Scientist: Our target is a DUF3892 domain-containing protein from Paenibacillus, and the binder is an antibody Fv.

Target sequence: MDANRVIAVRVGPPETAEHHITHFKMESRAEMTQYEMIVYVQATPKTYYTYAGEKKTYLEIGRTVERVPYVRTHSDSTPDNNLLNLPRF

Starting design: VH: QVQLVQSGAEVKKPGASVKVSCKASGYTFTKHTLNWMRQAPGQGLEWMGWIITRGALTKYADKFQGRVTFTLDTSISTAYMELSRLRSDDTAVYYCARMDVDTESLIYWGQGTLVTVSS VL: DVVMTQSPLSLPVTLGQPASISCRSSQSLLDSDGESDLHWYLQKPGQSPQLLIYKASNRASGVPDRFSGSGSGTDFTLKISRVEAEDVGVYYCMQSKQSSKTFGQGTKLEIK

Predicted starting complex, target first:
């Protein structure tokens, strides 16, 4: 059971973007709020991850146009919303 | 207001250990990362590591791996840095500082704790 | 670890004149938002370090506008447009891009 792998998300309204995610469920069964995940991802880059199909994708910090931080999957050019494709819990 | 208050100066002999405290106030202790730095006399700042106060996850700089330990007492909002097998070149001012989520930088610093290691 | 290299290490300056400090990183500090995780600190004599500039170019609260930061990726500059007596101290750059944080060696600014 990997404490670094995200397997499910809780999303708040309007539920259409990654910055609407409020909580993360880890494979270890731990729950993390978005704020807590931001702290961990900032402290340890390339550590927390999810799978998009068979591809391991690391979590990173994104920011809205208002500069509000949120958690997203790494992308070379565009966000691909892999976190929103995870099961809900 | 956010404050980090460190324990007082210490004098130690080589081979001993020292434990420096950093007491936090003015914010939610368990929601932030604390960093430890040191500064030898006349020298620059040196990062020693950090602790995430939720879950007590730690990272130590390679130079200190095996000699330094970070711990917490969340009931009194206090972090500790313990450095063992002290040498004379461990003489320094030791700082704790809080990482800020919005700036991703160290805004709030403790006042520093002088540790002197001499025979 | 990312190596941070400052120049000059000693900077005597005439009061009222501009000053410029360089910081280079051994690896890119650019994040996915196009900002650089490079910060500048001033340690005045007898004091703890204080944040001046965060993310290369943003002034921290209460920092006079004579301080400015620029640069991206690996090369960064801190400028003081007109040095005042209160600006004396040691300036450090620091990277927070990686899990292990690193500081530059410091630049001691003195009034000559």

Where do they meet?

Colleague: The site includes a target helix bearing Tyr35, Glu36, Val39, Tyr40 and Ala43, and strands bearing Arg63, Arg67 and Arg72. Target residues have no prefix, while H: and L: mark the antibody's heavy and light chains, each numbered sequentially. All structures and outcomes here are predicted, not measured.

Scientist: The first step is H:D102Y in CDR-H3, where the aspartate's backbone hydrogen-bonds to Arg63. What happens?

Colleague: It outperforms the start in silico by a large margin and becomes the current lead. H:Tyr102 keeps the backbone bond and lies against Arg67. L:Asp33 gains a salt bridge to Arg67, while H:Val101 loses its backbone bond to Arg63. Aromatic rings pair well with arginine's flat charged group, which may explain the gain.

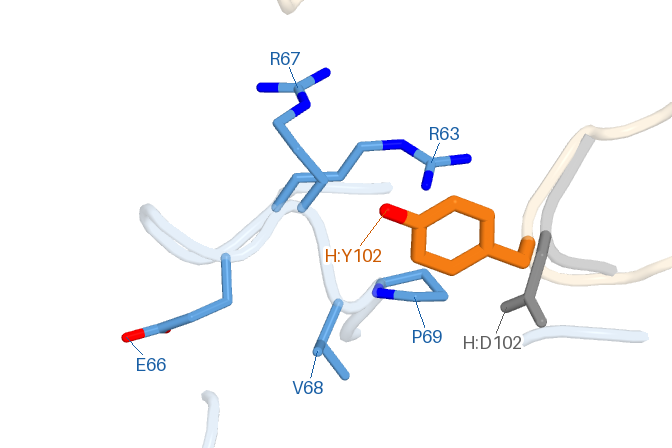
H:D102Y near Arg63 and Arg67, with the old side chain gray, the new one orange and target residues blue. Only one of the repeated predictions is pictured each time, with dashes for its possible hydrogen bonds; only those that persist from model to model count as bonds in the text.

Scientist: In CDR-H1, H:Lys31 rests against Tyr35. What about H:K31R?

Colleague: That is computed to be favorable and joins the current lead. Arginine rests on the same ring, so the contacts offer no clear reason for the gain.

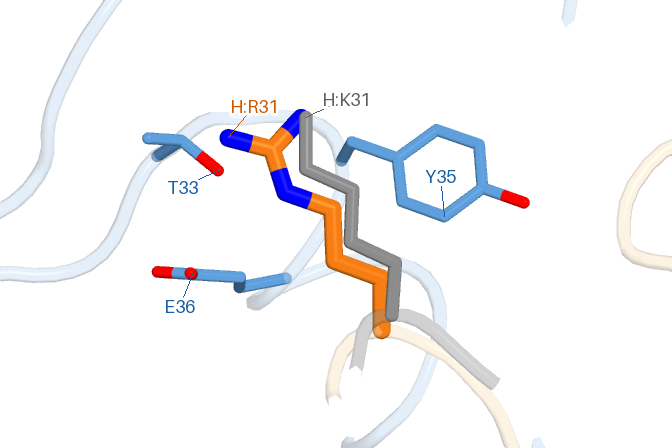
H:K31R with target Thr33, Tyr35 and Glu36.

Scientist: H:Gly55 in CDR-H2 only grazes Tyr40. How does H:G55D fare?

Colleague: It comes out ahead in the prediction and is carried forward. Aspartate both hydrogen-bonds to Tyr40 and sits against it, probably supplying a polar partner that glycine cannot. Nearby, H:Ile52 trades contact with Ala43 for Val39, and H:Arg54 exchanges its backbone bond to Tyr40 for packing.

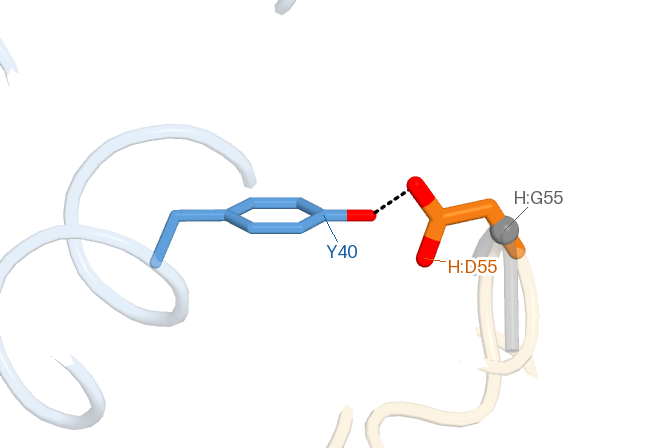
H:G55D beside target Tyr40.

Scientist: H:Arg31 now leans on Tyr35. What does H:R31N do?

Colleague: The prediction is about level, so arginine stays. Asparagine also meets Tyr35, and H:Arg54 picks up contact with Met32. Since a neutral residue matches arginine, positive charge seems unnecessary here.

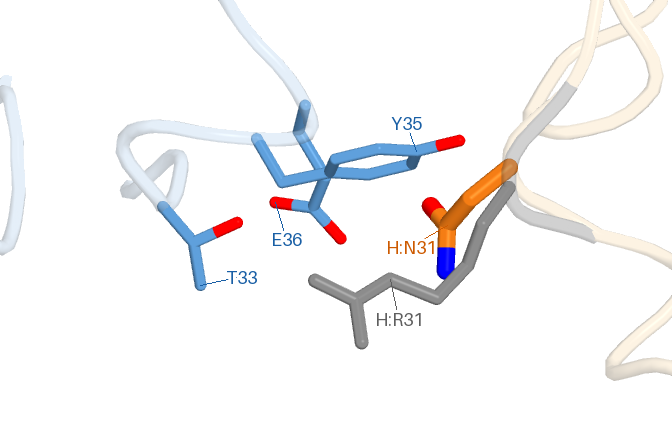
H:R31N with target Thr33, Tyr35 and Glu36.

Scientist: In CDR-L1, L:Glu35 forms a salt bridge with Arg67. And with L:E35D?

Colleague: It is computed to be roughly neutral, and the current lead is unchanged. The shorter acid still reaches Arg67, suggesting that either length serves.

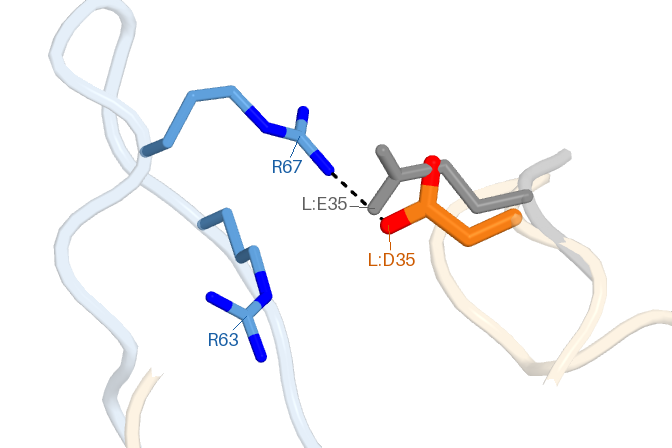
L:E35D near target Arg63 and Arg67.

Scientist: H:D55Y replaces the aspartate that touches and hydrogen-bonds to Tyr40. What is the result?

Colleague: It is predicted to destabilize the complex severely, so aspartate remains. The antibody cannot be placed reliably, leaving no new contacts to interpret. A large ring may not fit beside Tyr40, but that is conjecture.

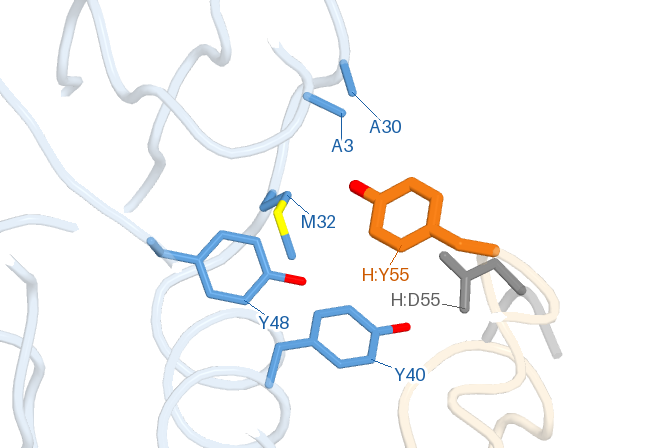
H:D55Y with target residues including Met32, Tyr40 and Tyr48.

Scientist: H:His32 in CDR-H1 lies against Tyr35 and hydrogen-bonds to it. How about H:H32Y?

Colleague: It roughly ties with the current lead in silico and is not kept. The new tyrosine hardly reaches Tyr35, but the H:Arg31 backbone gains a hydrogen bond to that residue, and H:Arg54 gains one to Tyr40. These may offset the loss.

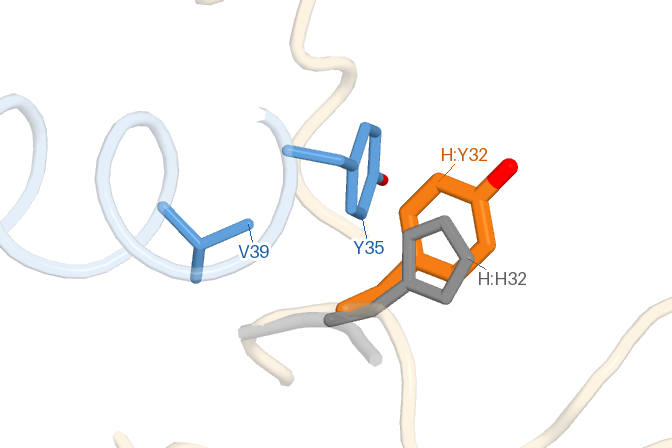
H:H32Y beside target Tyr35 and Val39.

Scientist: In CDR-L3, L:Ser99 hydrogen-bonds to the backbone of Ala43. What follows from L:S99A?

Colleague: Little changes in the prediction, and serine stays. Alanine lacks the hydroxyl and merely brushes Ala43 and Pro45. The bond apparently adds little, perhaps because water can satisfy the same groups.

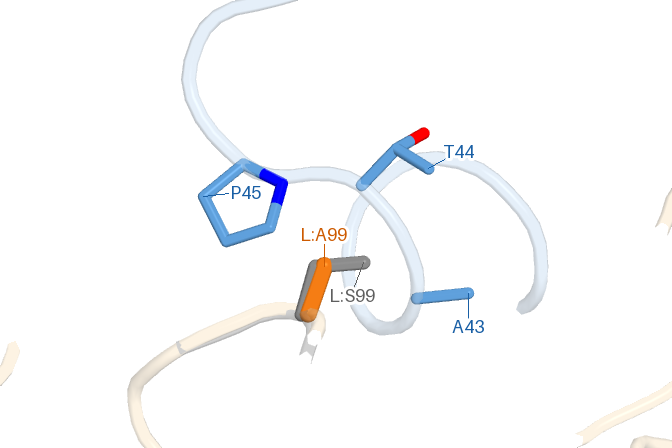
L:S99A with target Ala43, Thr44 and Pro45.

Scientist: H:Ile52 in CDR-H2 sits against Val39 and Tyr40. What does H:I52W give?

Colleague: It underperforms badly in silico and is dropped. Tryptophan touches the same two residues. H:Arg54 loses a hydrogen bond to the Glu31 backbone but gains one to Tyr40, and the H:Arg31 backbone gains one to Tyr35. Those exchanges hardly explain so large a loss, though the bulky ring may strain the fit against the helix.

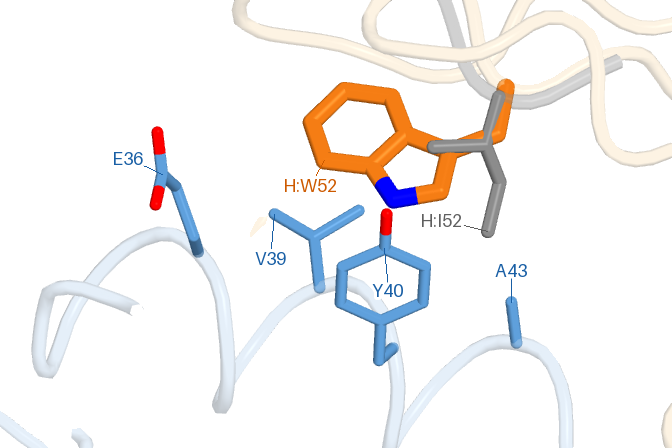
H:I52W among target Glu36, Val39, Tyr40 and Ala43.

Scientist: And H:I52L, replacing that same isoleucine on Val39 and Tyr40?

Colleague: This step comes out about even in the prediction, so isoleucine is retained. Leucine contacts Tyr40 and Ala43, while H:Leu57 loses its packing against Tyr40. An aliphatic side chain of the same size seems acceptable even when the contacts shift.

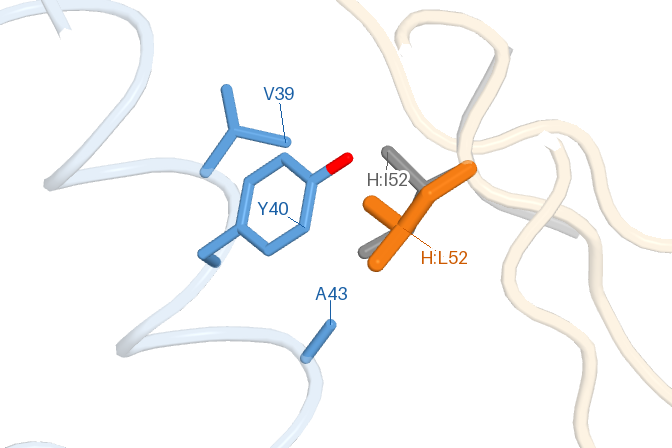
H:I52L with target Val39, Tyr40 and Ala43.

Scientist: H:Asp55 has both packing and a hydrogen bond with Tyr40. How does H:D55I compare?

Colleague: It is computed to be unfavorable and is set aside. Isoleucine keeps the packing but cannot make the bond. H:Arg54 also loses its Glu31 bond and Tyr40 contact, H:Ile52 shifts from Val39 to Ala43, and the H:Arg31 backbone gains a bond to Tyr35. With glycine and tyrosine also behind aspartate, this position appears to prefer a compact hydrogen-bonding side chain.

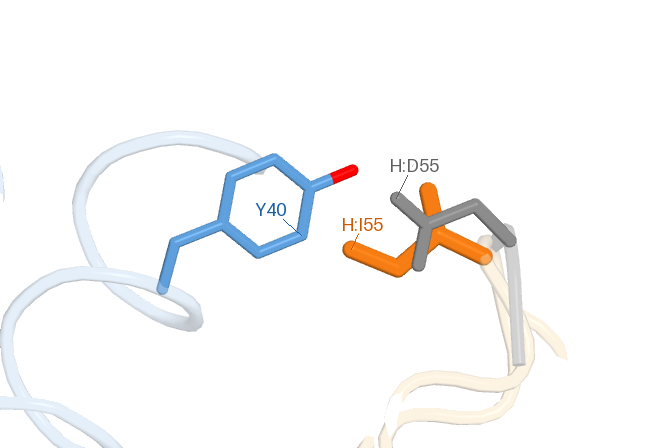
H:D55I beside target Tyr40.

Scientist: H:Arg54 in CDR-H2 forms a salt bridge with Glu36, hydrogen-bonds to the Glu31 backbone, and lies along Glu36 and Tyr40. What about H:R54F?

Colleague: That substitution comes out behind in the prediction, so arginine stays. Phenylalanine covers Glu36, Val39 and Tyr40 but makes neither polar interaction. Nonpolar contact probably cannot replace a positive partner for the target's acid.

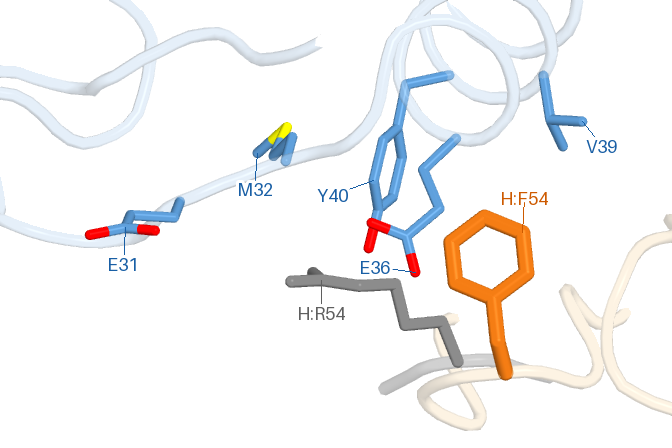
H:R54F with target Glu31, Glu36, Val39 and Tyr40.

Scientist: L:Lys97 in CDR-L3 makes only glancing contact with Pro45. What happens with L:K97F?

Colleague: It is predicted to leave stability about the same and is not adopted. Phenylalanine is just as peripheral, which probably explains the indifference. L:Asp33 adds a backbone hydrogen bond to Arg67 and L:Glu35 settles against that arginine, without evident benefit.

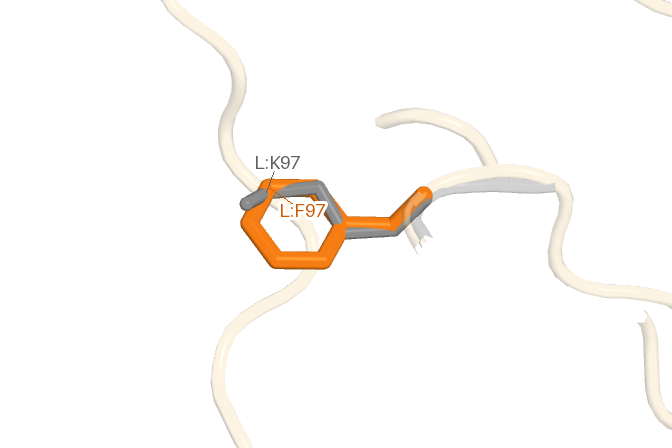
Close-up of the L:K97F substitution.

Scientist: Back at H:Ile52, which meets Val39 and Tyr40, what comes of H:I52Y?

Colleague: The complex is predicted to be greatly destabilized, and isoleucine remains. Tyrosine still contacts both residues, while the H:Arg31 backbone gains a hydrogen bond to Tyr35 and H:Arg54 gains one to Tyr40, so the contacts do not account for the drop. With both aromatics far behind and leucine level, the likeliest reading is that a large, rigid ring fits this space poorly.

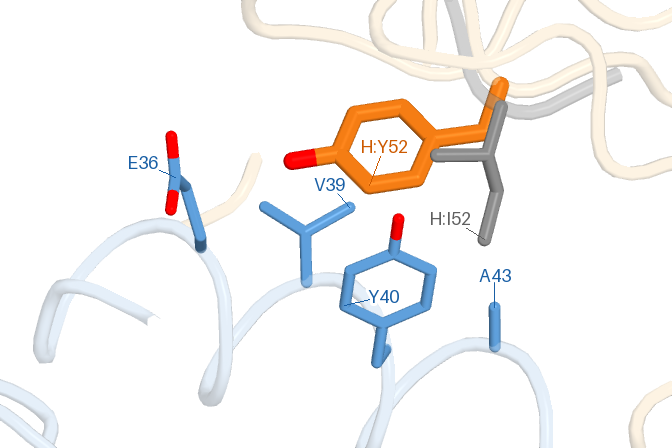
H:I52Y among target Glu36, Val39, Tyr40 and Ala43.

Scientist: H:Thr33 in CDR-H1 just skims Val39. How does H:T33I do?

Colleague: It performs much like the current lead in silico, and threonine stays. Isoleucine presses against Val39 and Ala43, and L:Glu35 gains packing with Arg67, but H:Ile52 loses Val39. The two isoleucines may simply be trading the same surface.

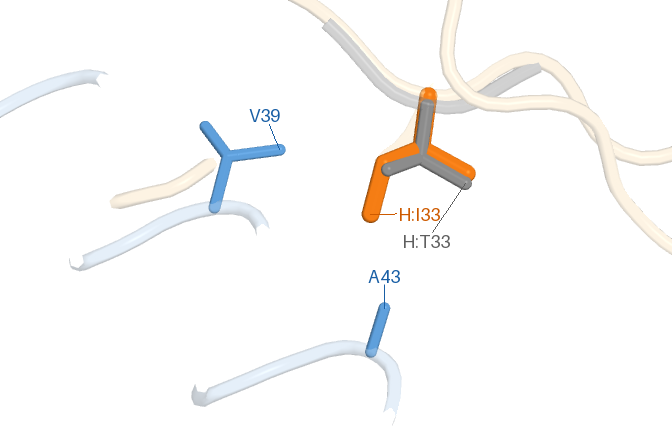
H:T33I beside target Val39 and Ala43.

Scientist: H:Leu57 in CDR-H2 rests on Tyr40. What does H:L57F do?

Colleague: It is computed to make little difference, so leucine is kept. Phenylalanine stays on Tyr40 and also reaches Thr44. There seems to be room for a ring here, though the added contact brings no evident advantage.

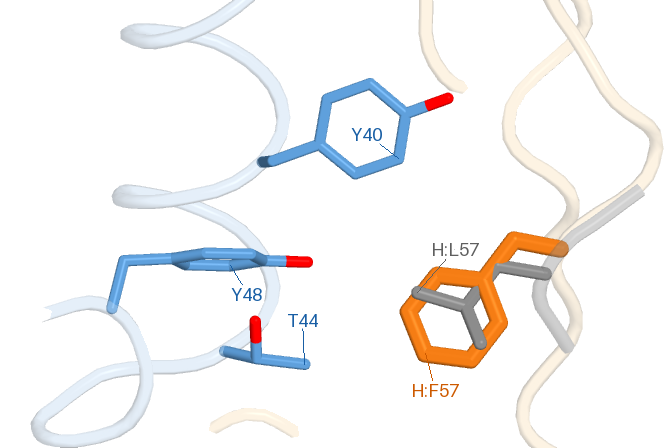
H:L57F with target Tyr40, Thr44 and Tyr48.

Scientist: Which design is best overall?

Colleague: The one carrying H:D102Y + H:K31R + H:G55D. It far outperforms the start in silico, and its interface is predicted with confidence.

Final design: VH: QVQLVQSGAEVKKPGASVKVSCKASGYTFTRHTLNWMRQAPGQGLEWMGWIITRDALTKYADKFQGRVTFTLDTSISTAYMELSRLRSDDTAVYYCARMDVYTESLIYWGQGTLVTVSS VL: DVVMTQSPLSLPVTLGQPASISCRSSQSLLDSDGESDLHWYLQKPGQSPQLLIYKASNRASGVPDRFSGSGSGTDFTLKISRVEAEDVGVYYCMQSKQSSKTFGQGTKLEIK

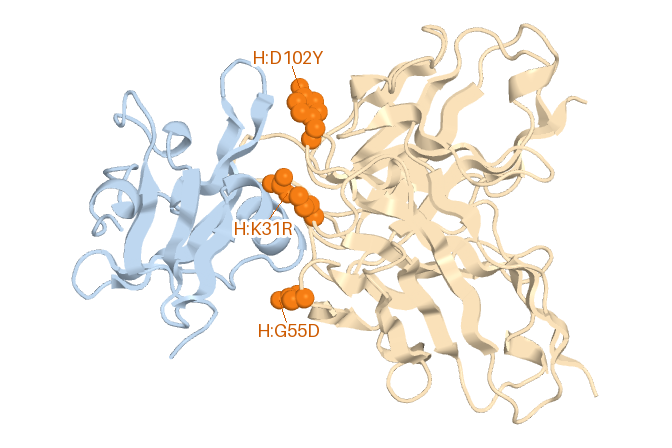
The whole final complex, with the target pale blue, the binder pale orange and the side chains of H:D102Y + H:K31R + H:G55D as orange spheres.

Scientist: So what does this target want from a binder?

Colleague: Along its arginine-rich strands, the predictions favor an aromatic ring accompanied by acids. H:Tyr102 against Arg67 gives the largest computed gain. Around it, H:Glu104 pairs with Arg63, L:Asp33 with Arg67 and Arg72, and either glutamate or aspartate at L:35 with Arg67.

On the helix, they favor a medium-sized aliphatic residue at H:52, arginine at H:54 to pair with Glu36, and aspartate at H:55 to hydrogen-bond with Tyr40. Beside Tyr35, arginine at H:31 is preferred to lysine, and asparagine does about as well as arginine. H:Trp50 and H:Val101 also lie against this helix in the model, but no step tests them.

The substitutions to avoid, by these predictions, are large aromatics at H:52 or H:55 and nonpolar replacements for H:Arg54 or H:Asp55. Positions H:32, H:33, H:57, L:97 and L:99 each tolerate the one alternative tried, with no computed benefit even where it adds contact.